# Mutating a minibinder against a ChsH2 OB-fold protein

The target is a ChsH2 C-terminal OB-fold domain-containing protein from Chloroflexota, possibly just one domain of it.

Target sequence: MTIKKIVSVDPSRFKLNEVNPDEFKLIGYTCNECDIFIFGPATNCQKCTNADVTPVDFSGDATLHSYTLIKVAPAGWIGATPYILAEAELSEGPHVLAEIIGVDFDDLSVGIPLKIAYVIHDSDKVATAVYKWQVSK

Starting binder sequence: RRLVFTLYGPDGEIFEAEIPADDLDEDDPEEVKEYFKEYIKYKIFYYHPGYYKDLDFSKYTIKYRFKN

Predicted structure:
């Protein structure tokens, strides 16, 4: 088995395991003062401004909060159309926007369970892992 | 309660969305349209920084319905 170097599209939000690419996490922080969770990079709590924040790995489980089928992409979009953008609410609280894949638009409903996955984009010298939502089994 | 809406541009349908609508007054269509414009701004800003400044909503049509 030959494994190309896989890099995260955004290491501050999406952590990969270099040894086992099946082990990946959305990441962020929890505030030690008010116990909220923050998706992605933080030096201070976004709610109370306290700097006492601790890194955390998120479960990757979420529920569908909103979704949009984009039929006419804005200028500069080079991907396929149509595509579905999903706003998911992590079980920990924060909202995470990403494309949802593997499901028809007409089969979506707000509130359905989701889990995080990724797809590999572009395989020149480097493979980029881009996190995406999937409907949970 | 959900809001299902479709945005139409000069050349046809651009997108279709379903979003939560728990705090909207369904008898106030201007409030509904402003809520939906804010949703477009949030989506466009997140994925397409800068695209938002070029939108002229006066050239677009919004159709919507509420859904349980």
């Amino acid at each position: 088995m030959t494994i190309k170097k896989i890099v995260s599209v955004d290491p501050s939000r999406f952590k990969l395991n270099e040894v086992n690419p099946d082990e990946f996490k959305l990441i962020g922080y929890t505030c030690n003062e008010c116990d909220i969770f923050i998706f992605g990079p933080a030096t201070n709590c976004q709610k109370c401004t306290n700097a006492d924040v601790t890194p955390v790995d998120f479960s990757g489980d979420a529920t569908l909060h909103s979704y949009t089928l984009i039929k006419v992409a804005p200028a500069g979009w080079i991907g396929a159309t149509p595509y579905i953008l999903a706003e998911a609410e992590l079980s920990e609280g924060p909202h995470v926007l990403a494309e949802i894949i593997g499901v028809d638009f007409d089969d979506l409903s707000v509130g359905i369970p989701l889990k995080i996955a990724y797809v590999i984009h572009d395989s020149d010298k480097v493979a980029t892992a881009v996190y995406k939502w999937q409907v949970s089994k | 309660r959900r809001l299902v809406f479709t945005l139409y541009g000069p050349d046809g349908e651009i997108f279709e969305a379903e979003i939560p609508a728990d705090d909207l007054d369904e008898d106030d269509p201007e409030e509904v349209k402003e809520y939906f414009k804010e949703y477009i701004k949030y989506k466009i800003f997140y994925y397409h920084p800068g695209y938002y400044k070029d939108l002229d909503f006066s050239k677009y049509t919004i159709k919507y319905r509420f859904k349980n």

All structures and effects described here are computed predictions, not experimental measurements.

## 1. Y39L

In the binder's helix, Tyr39 hydrogen-bonds to the target's Ser66 and Thr68 and rests against Ser66. With leucine here, predicted affinity decreases. The binder can no longer be placed with confidence, so its new contacts are unknown. The loss of tyrosine's reach and hydroxyl group is a plausible cause.

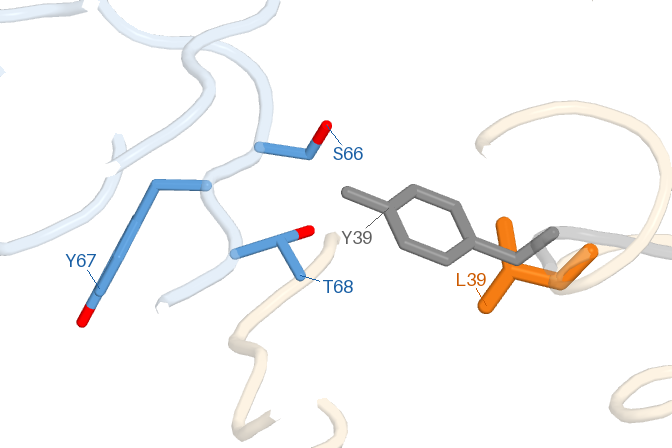
Y39L beside target Ser66, Tyr67 and Thr68, with the old side chain gray, the new one orange and target residues blue. Dashes in these pictures mark polar contacts in a single prediction; the discussion ignores those that don't recur across predictions.

## 2. F15M

Phe15, on the binder's second strand, lies against the target's Thr68 and Ile70. Methionine improves the modelled interface greatly. It touches the same residues, while binder Ile14 gains contact with target Val72. A flexible side chain may fit this spot more easily than a rigid ring, letting the strand settle. F15M is carried forward.

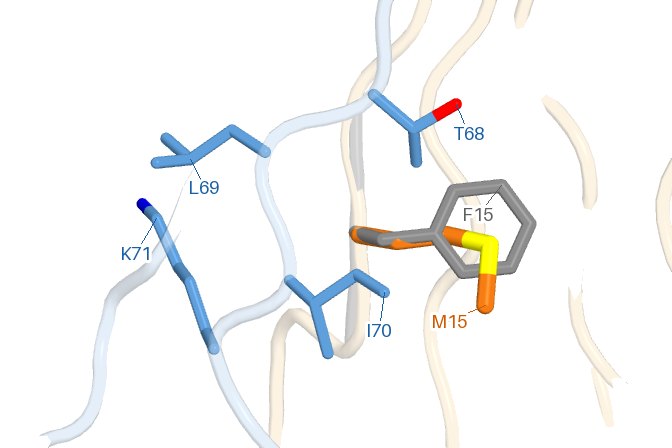
F15M with target Thr68, Leu69, Ile70 and Lys71.

## 3. H48A

His48, in a binder loop, contacts the target's Pro74 and Tyr83 and hydrogen-bonds to the latter. When it is trimmed to alanine, the modelled interface deteriorates. Ala48 reaches only Pro74, and binder Glu18 loses touch with target Val110. A methyl group is probably too small to span this site, and it cannot form a hydrogen bond.

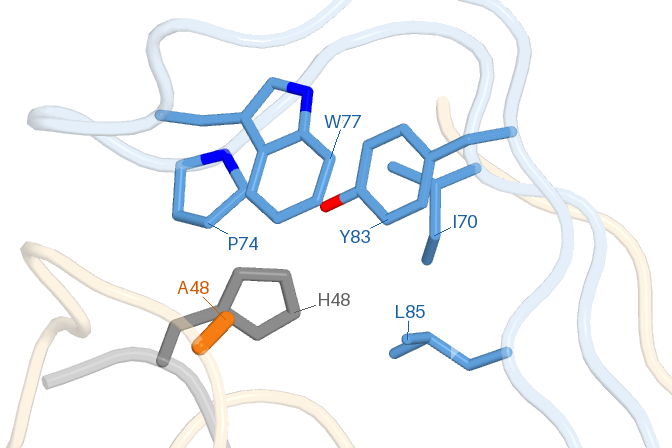
H48A among target Ile70, Pro74, Trp77, Tyr83 and Leu85.

## 4. Y39H

This candidate puts histidine in place of binder Tyr39, which hydrogen-bonds to target Ser66 and Thr68. Predicted affinity falls. His39 keeps the bond to Thr68 but not to Ser66, suggesting that a shorter polar ring does only part of tyrosine's job.

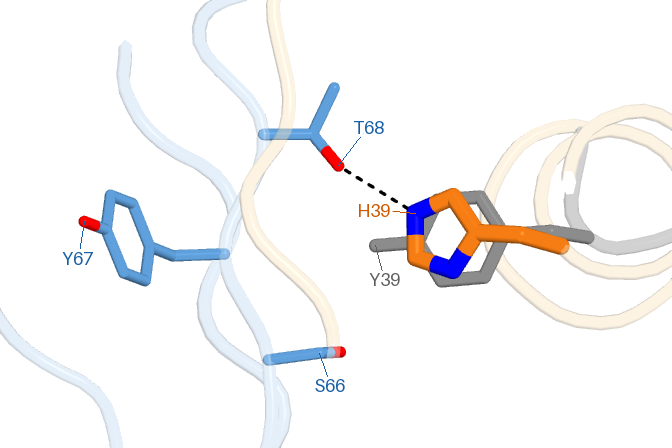
Y39H near target Ser66, Tyr67 and Thr68.

## 5. I19P

Binder Ile19, late in the second strand, leans on the target's Ser66. Proline makes the modelled interface deteriorate. It only grazes Ser66, and neighbouring Glu18 loses its contact with target Val110. Proline lacks a backbone NH and restricts the chain's geometry, which may distort the strand.

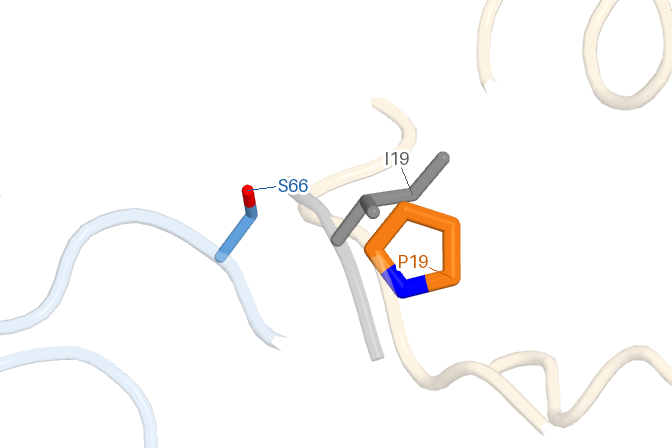
I19P next to target Ser66.

## 6. H48N

Asparagine replaces binder His48, which touches target Pro74 and hydrogen-bonds to Tyr83. The result is a decrease in predicted affinity. Asn48 retains only the Pro74 contact. Although polar, it seems not to reach Tyr83 as the ring does.

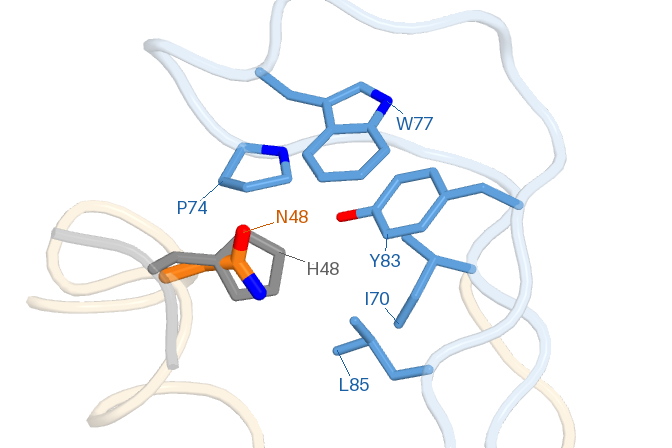
H48N with target Ile70, Pro74, Trp77, Tyr83 and Leu85.

## 7. I19M/Y39E/K43N/Y47L

On the binder's strand, Ile19 touches target Ser66. In its helix, Tyr39 hydrogen-bonds to target Ser66 and Thr68, Lys43 forms a salt bridge with Glu87, and Tyr47 covers Leu85, Leu97 and Ala98. With all four mutated, the modelled interface deteriorates.

Met19 makes only glancing contacts, and Glu39 brings a negative charge close to target Glu87. Asn43 gives up the salt bridge and touches Leu97, while Leu47 keeps only Leu85. Charge repulsion and reduced hydrophobic coverage probably outweigh the few new contacts, though no one mutation can be blamed.

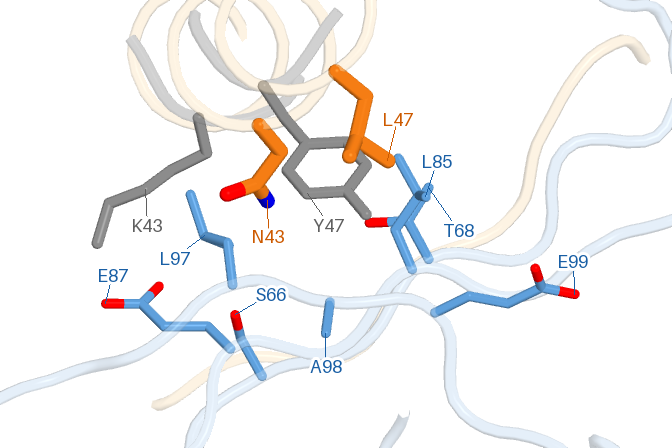
Y47L and K43N facing target Leu85, Glu87, Leu97 and Ala98.

## 8. E18V

Binder Glu18 pairs its backbone with target Tyr67, while its side chain hydrogen-bonds to that residue and touches both it and Val110. With valine, predicted affinity increases. Val18 keeps the backbone pairing and the packing against Tyr67 but loses the other contacts, so contacts alone do not explain the gain. Valine's preference for strands and its nonpolar surface may help. E18V joins the best design so far.

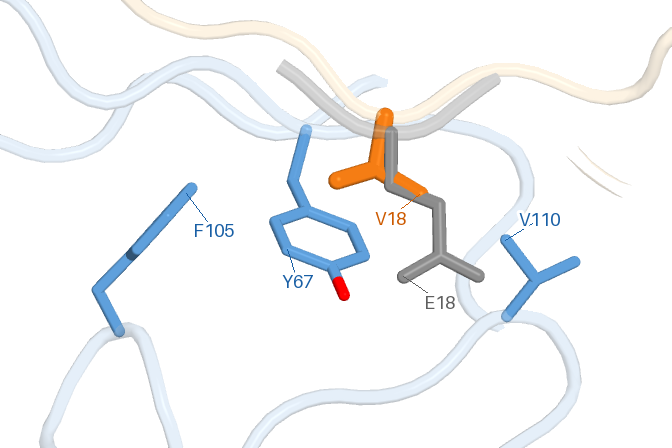
E18V beside target Tyr67, Phe105 and Val110.

## 9. E13I/I14L/I19Q/Y39F

The binder's loop residue Glu13 forms a salt bridge with target Lys71, and Ile14 pairs its backbone with Lys71 and Val72. Binder Ile19 brushes target Ser66, and Tyr39 hydrogen-bonds to Ser66 and Thr68. This combination lowers predicted affinity.

Ile13 touches Lys71 without the salt bridge, Leu14 preserves the pairing, and Gln19 rests on Ser66. Phe39 hardly meets its former partners, although binder Tyr51 gains contacts with target Val72 and Ala73. The missing hydroxyl at 39 is a suspect, but its effect is not isolated.

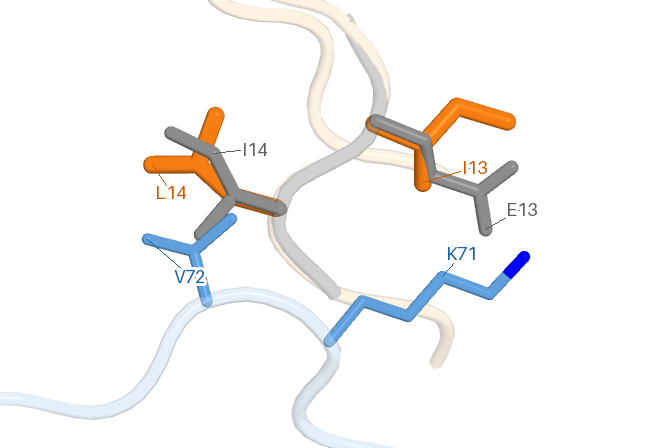
I14L and E13I alongside target Lys71 and Val72.

## 10. I14F/E16Y/V18I/Y39F

Binder Ile14, Glu16 and Val18 pair with the target's backbone, and their side chains touch its Val72, Phe105 and Tyr67, respectively. Binder Tyr39 hydrogen-bonds to target Ser66 and Thr68. The modelled interface deteriorates in this candidate. The larger strand residues keep the same contacts, whereas Phe39 merely skims the target. The lost hydrogen bonds may matter, but so may the added bulk.

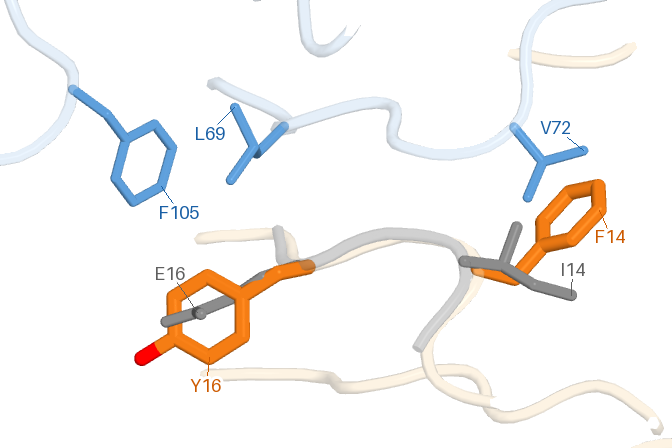
I14F and E16Y with target Leu69, Val72 and Phe105.

## 11. E13P/A17H/D27N/D28S

Binder Glu13 makes a salt bridge with target Lys71, and Ala17, in mid-strand, touches target Thr68. The binder's loop residues Asp27 and Asp28 have no lasting contact with the target. Together, these mutations improve the modelled interface.

Pro13 rests on Lys71 without a salt bridge, and positions 27 and 28 stay out of contact. His17 hydrogen-bonds to Thr68 and the backbone of target Tyr67. Binder Tyr39 trades Ser66 and Thr68 for a hydrogen bond to target Glu87. Binder Asp23 now bonds to target His65, and Pro20 reaches target Val110. This rearranged polar network may explain the gain, though this candidate alone cannot assign credit. All four mutations are carried forward.

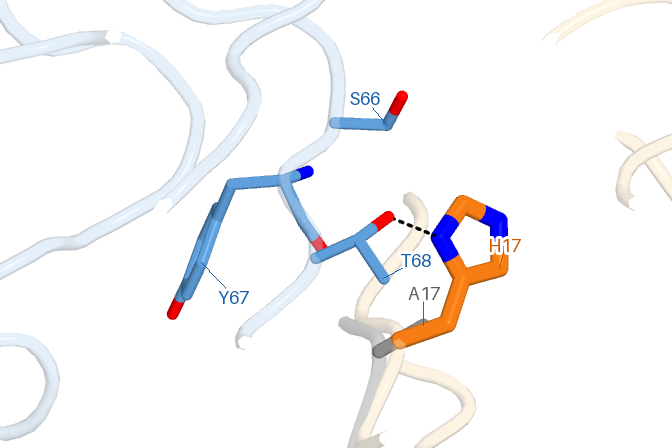
A17H opposite target Ser66, Tyr67 and Thr68.

## 12. I14F

Binder Ile14 touches target Val72 and pairs with the backbone of Lys71 and Val72. Phenylalanine, introduced on its own, decreases predicted affinity. It still touches Val72 but loses the backbone bond to it, and new contacts elsewhere do not compensate. The larger ring may pry this end of the strand away.

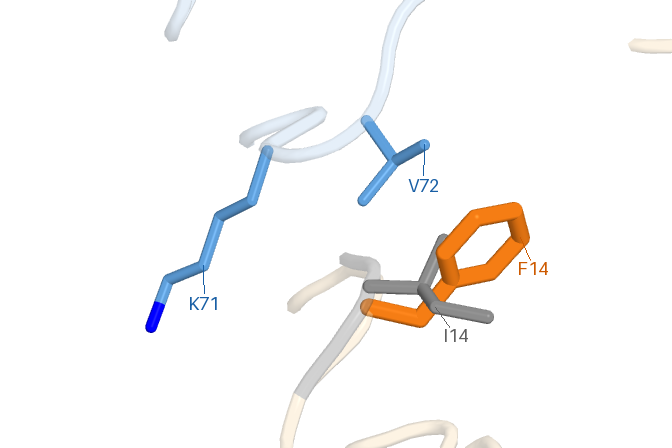
I14F against target Lys71 and Val72.

## 13. H17F

Binder His17 hydrogen-bonds to target Thr68 and the Tyr67 backbone. On changing it to phenylalanine, the modelled interface deteriorates sharply. Phe17 lies on Thr68 but forms neither bond. Binder Asp23, Tyr39 and Pro20 also lose their links to target His65, Glu87 and Val110, respectively. A bulky ring with no polar atoms probably leaves nearby polar groups covered but unpaired.

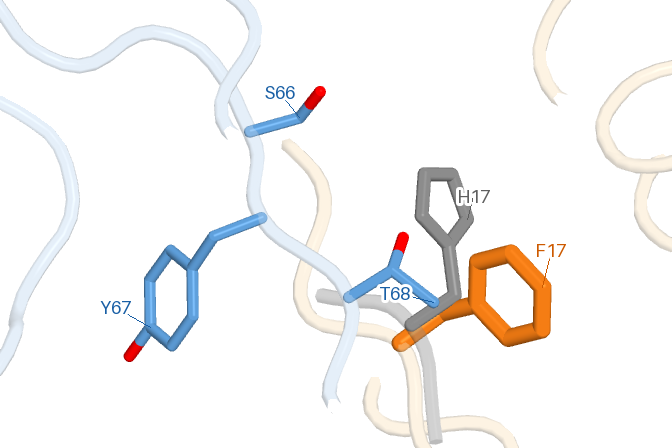
H17F near target Ser66, Tyr67 and Thr68.

## 14. E16V

Binder Glu16 pairs its backbone with target Leu69 and lays its side chain on Phe105. Predicted affinity is essentially unchanged with valine. Both interactions persist, which suggests that the charge matters little here. The best design so far keeps Glu16.

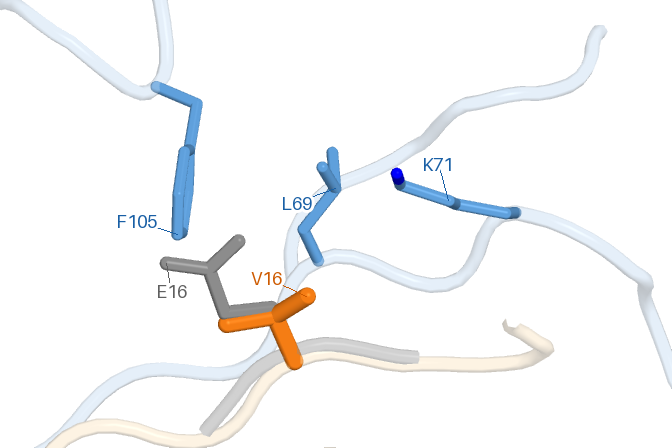
E16V with target Leu69, Lys71 and Phe105.

## 15. H17A

This mutation returns binder His17, the hydrogen-bond partner of target Tyr67 and Thr68, to alanine. Predicted affinity decreases. Ala17 simply touches Thr68, binder Tyr39 swings from target Glu87 back to Ser66, and binder Asp23 lets go of target His65. This isolated reversal supports a role for His17 in candidate 11's gain. Alanine costs less than phenylalanine, perhaps because it removes the bonds without adding nonpolar bulk.

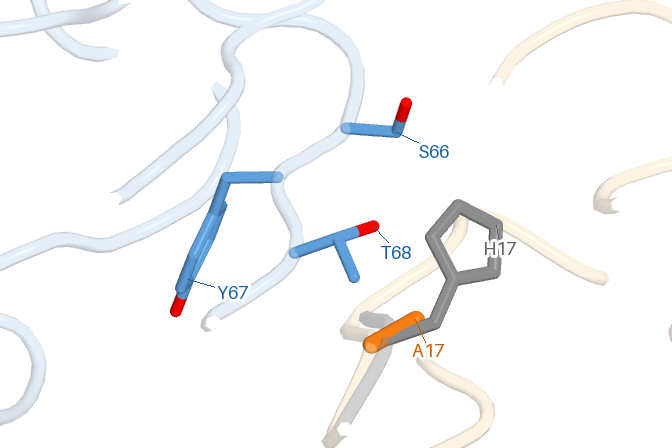
H17A beside target Ser66, Tyr67 and Thr68.

## 16. Y47Q

In the binder's helix, Tyr47 covers target Leu85, Leu97 and Ala98 and hydrogen-bonds to the Glu99 backbone. Glutamine brings a large decrease in predicted affinity. Gln47 makes no stable contact with the target, and binder Ile44 comes away from target Thr68. This hydrophobic patch appears to need a broad ring that a slender polar side chain cannot replace.

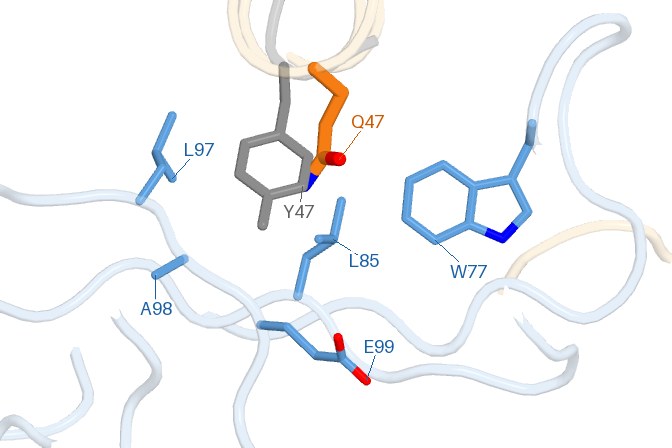
Y47Q with target Trp77, Leu85, Leu97, Ala98 and Glu99.

## 17. H48N

Asparagine again replaces binder His48, which now touches target Pro74, Trp77 and Tyr83 and hydrogen-bonds to Tyr83. The modelled interface holds about steady. Asn48 touches only Trp77, so the contacts do not explain why the mutation is tolerated here but not in candidate 6. Its effect seems to depend on the rest of the binder. His48 is retained.

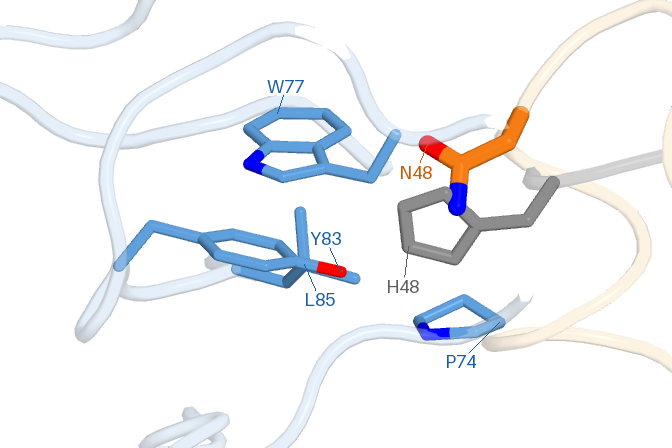
H48N among target Pro74, Trp77, Tyr83 and Leu85.

## What the predictions favor

The best design overall is candidate 11, which carries E13P/F15M/A17H/E18V/D27N/D28S. Its interface is modelled with confidence, and its predicted affinity is far above that of the starting binder.

Final binder sequence: RRLVFTLYGPDGPIMEHVIPADDLDENSPEEVKEYFKEYIKYKIFYYHPGYYKDLDFSKYTIKYRFKN

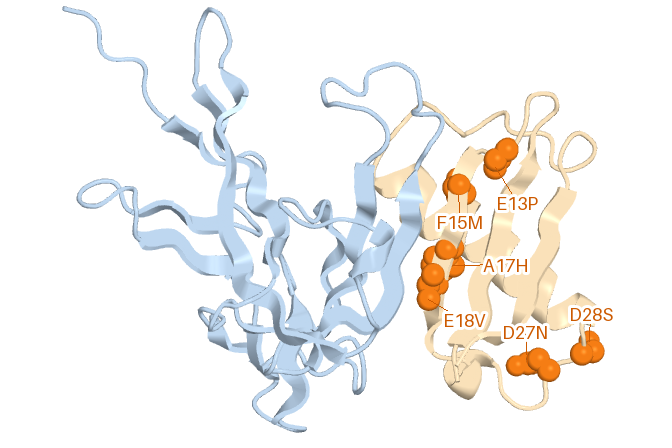
The final complex, with the target pale blue, the binder pale orange and the side chains that differ from the start as orange spheres.

The predictions favor a binder strand that pairs, through positions 14, 16 and 18, with the target's backbone from Tyr67 to Val72. Along it, they prefer isoleucine at 14, flexible methionine at 15 against target Thr68 and Ile70, hydrogen-bonding histidine at 17, and compact valine at 18 against target Tyr67. Position 16 accepts glutamate or valine. Phenylalanine at 14, 15 or 17 and proline at 19 are best avoided.

In the binder's helix, the models favor Tyr47 over the target's hydrophobic Leu85, Leu97 and Ala98, and strongly disfavor glutamine there. Tyr39 does better than leucine or histidine, probably through its long polar reach. It and Lys43 both engage target Glu87, so an acidic residue nearby looks risky. In the following loop, histidine is the most dependable choice tried at 48, where it meets the target's Pro74, Trp77 and Tyr83.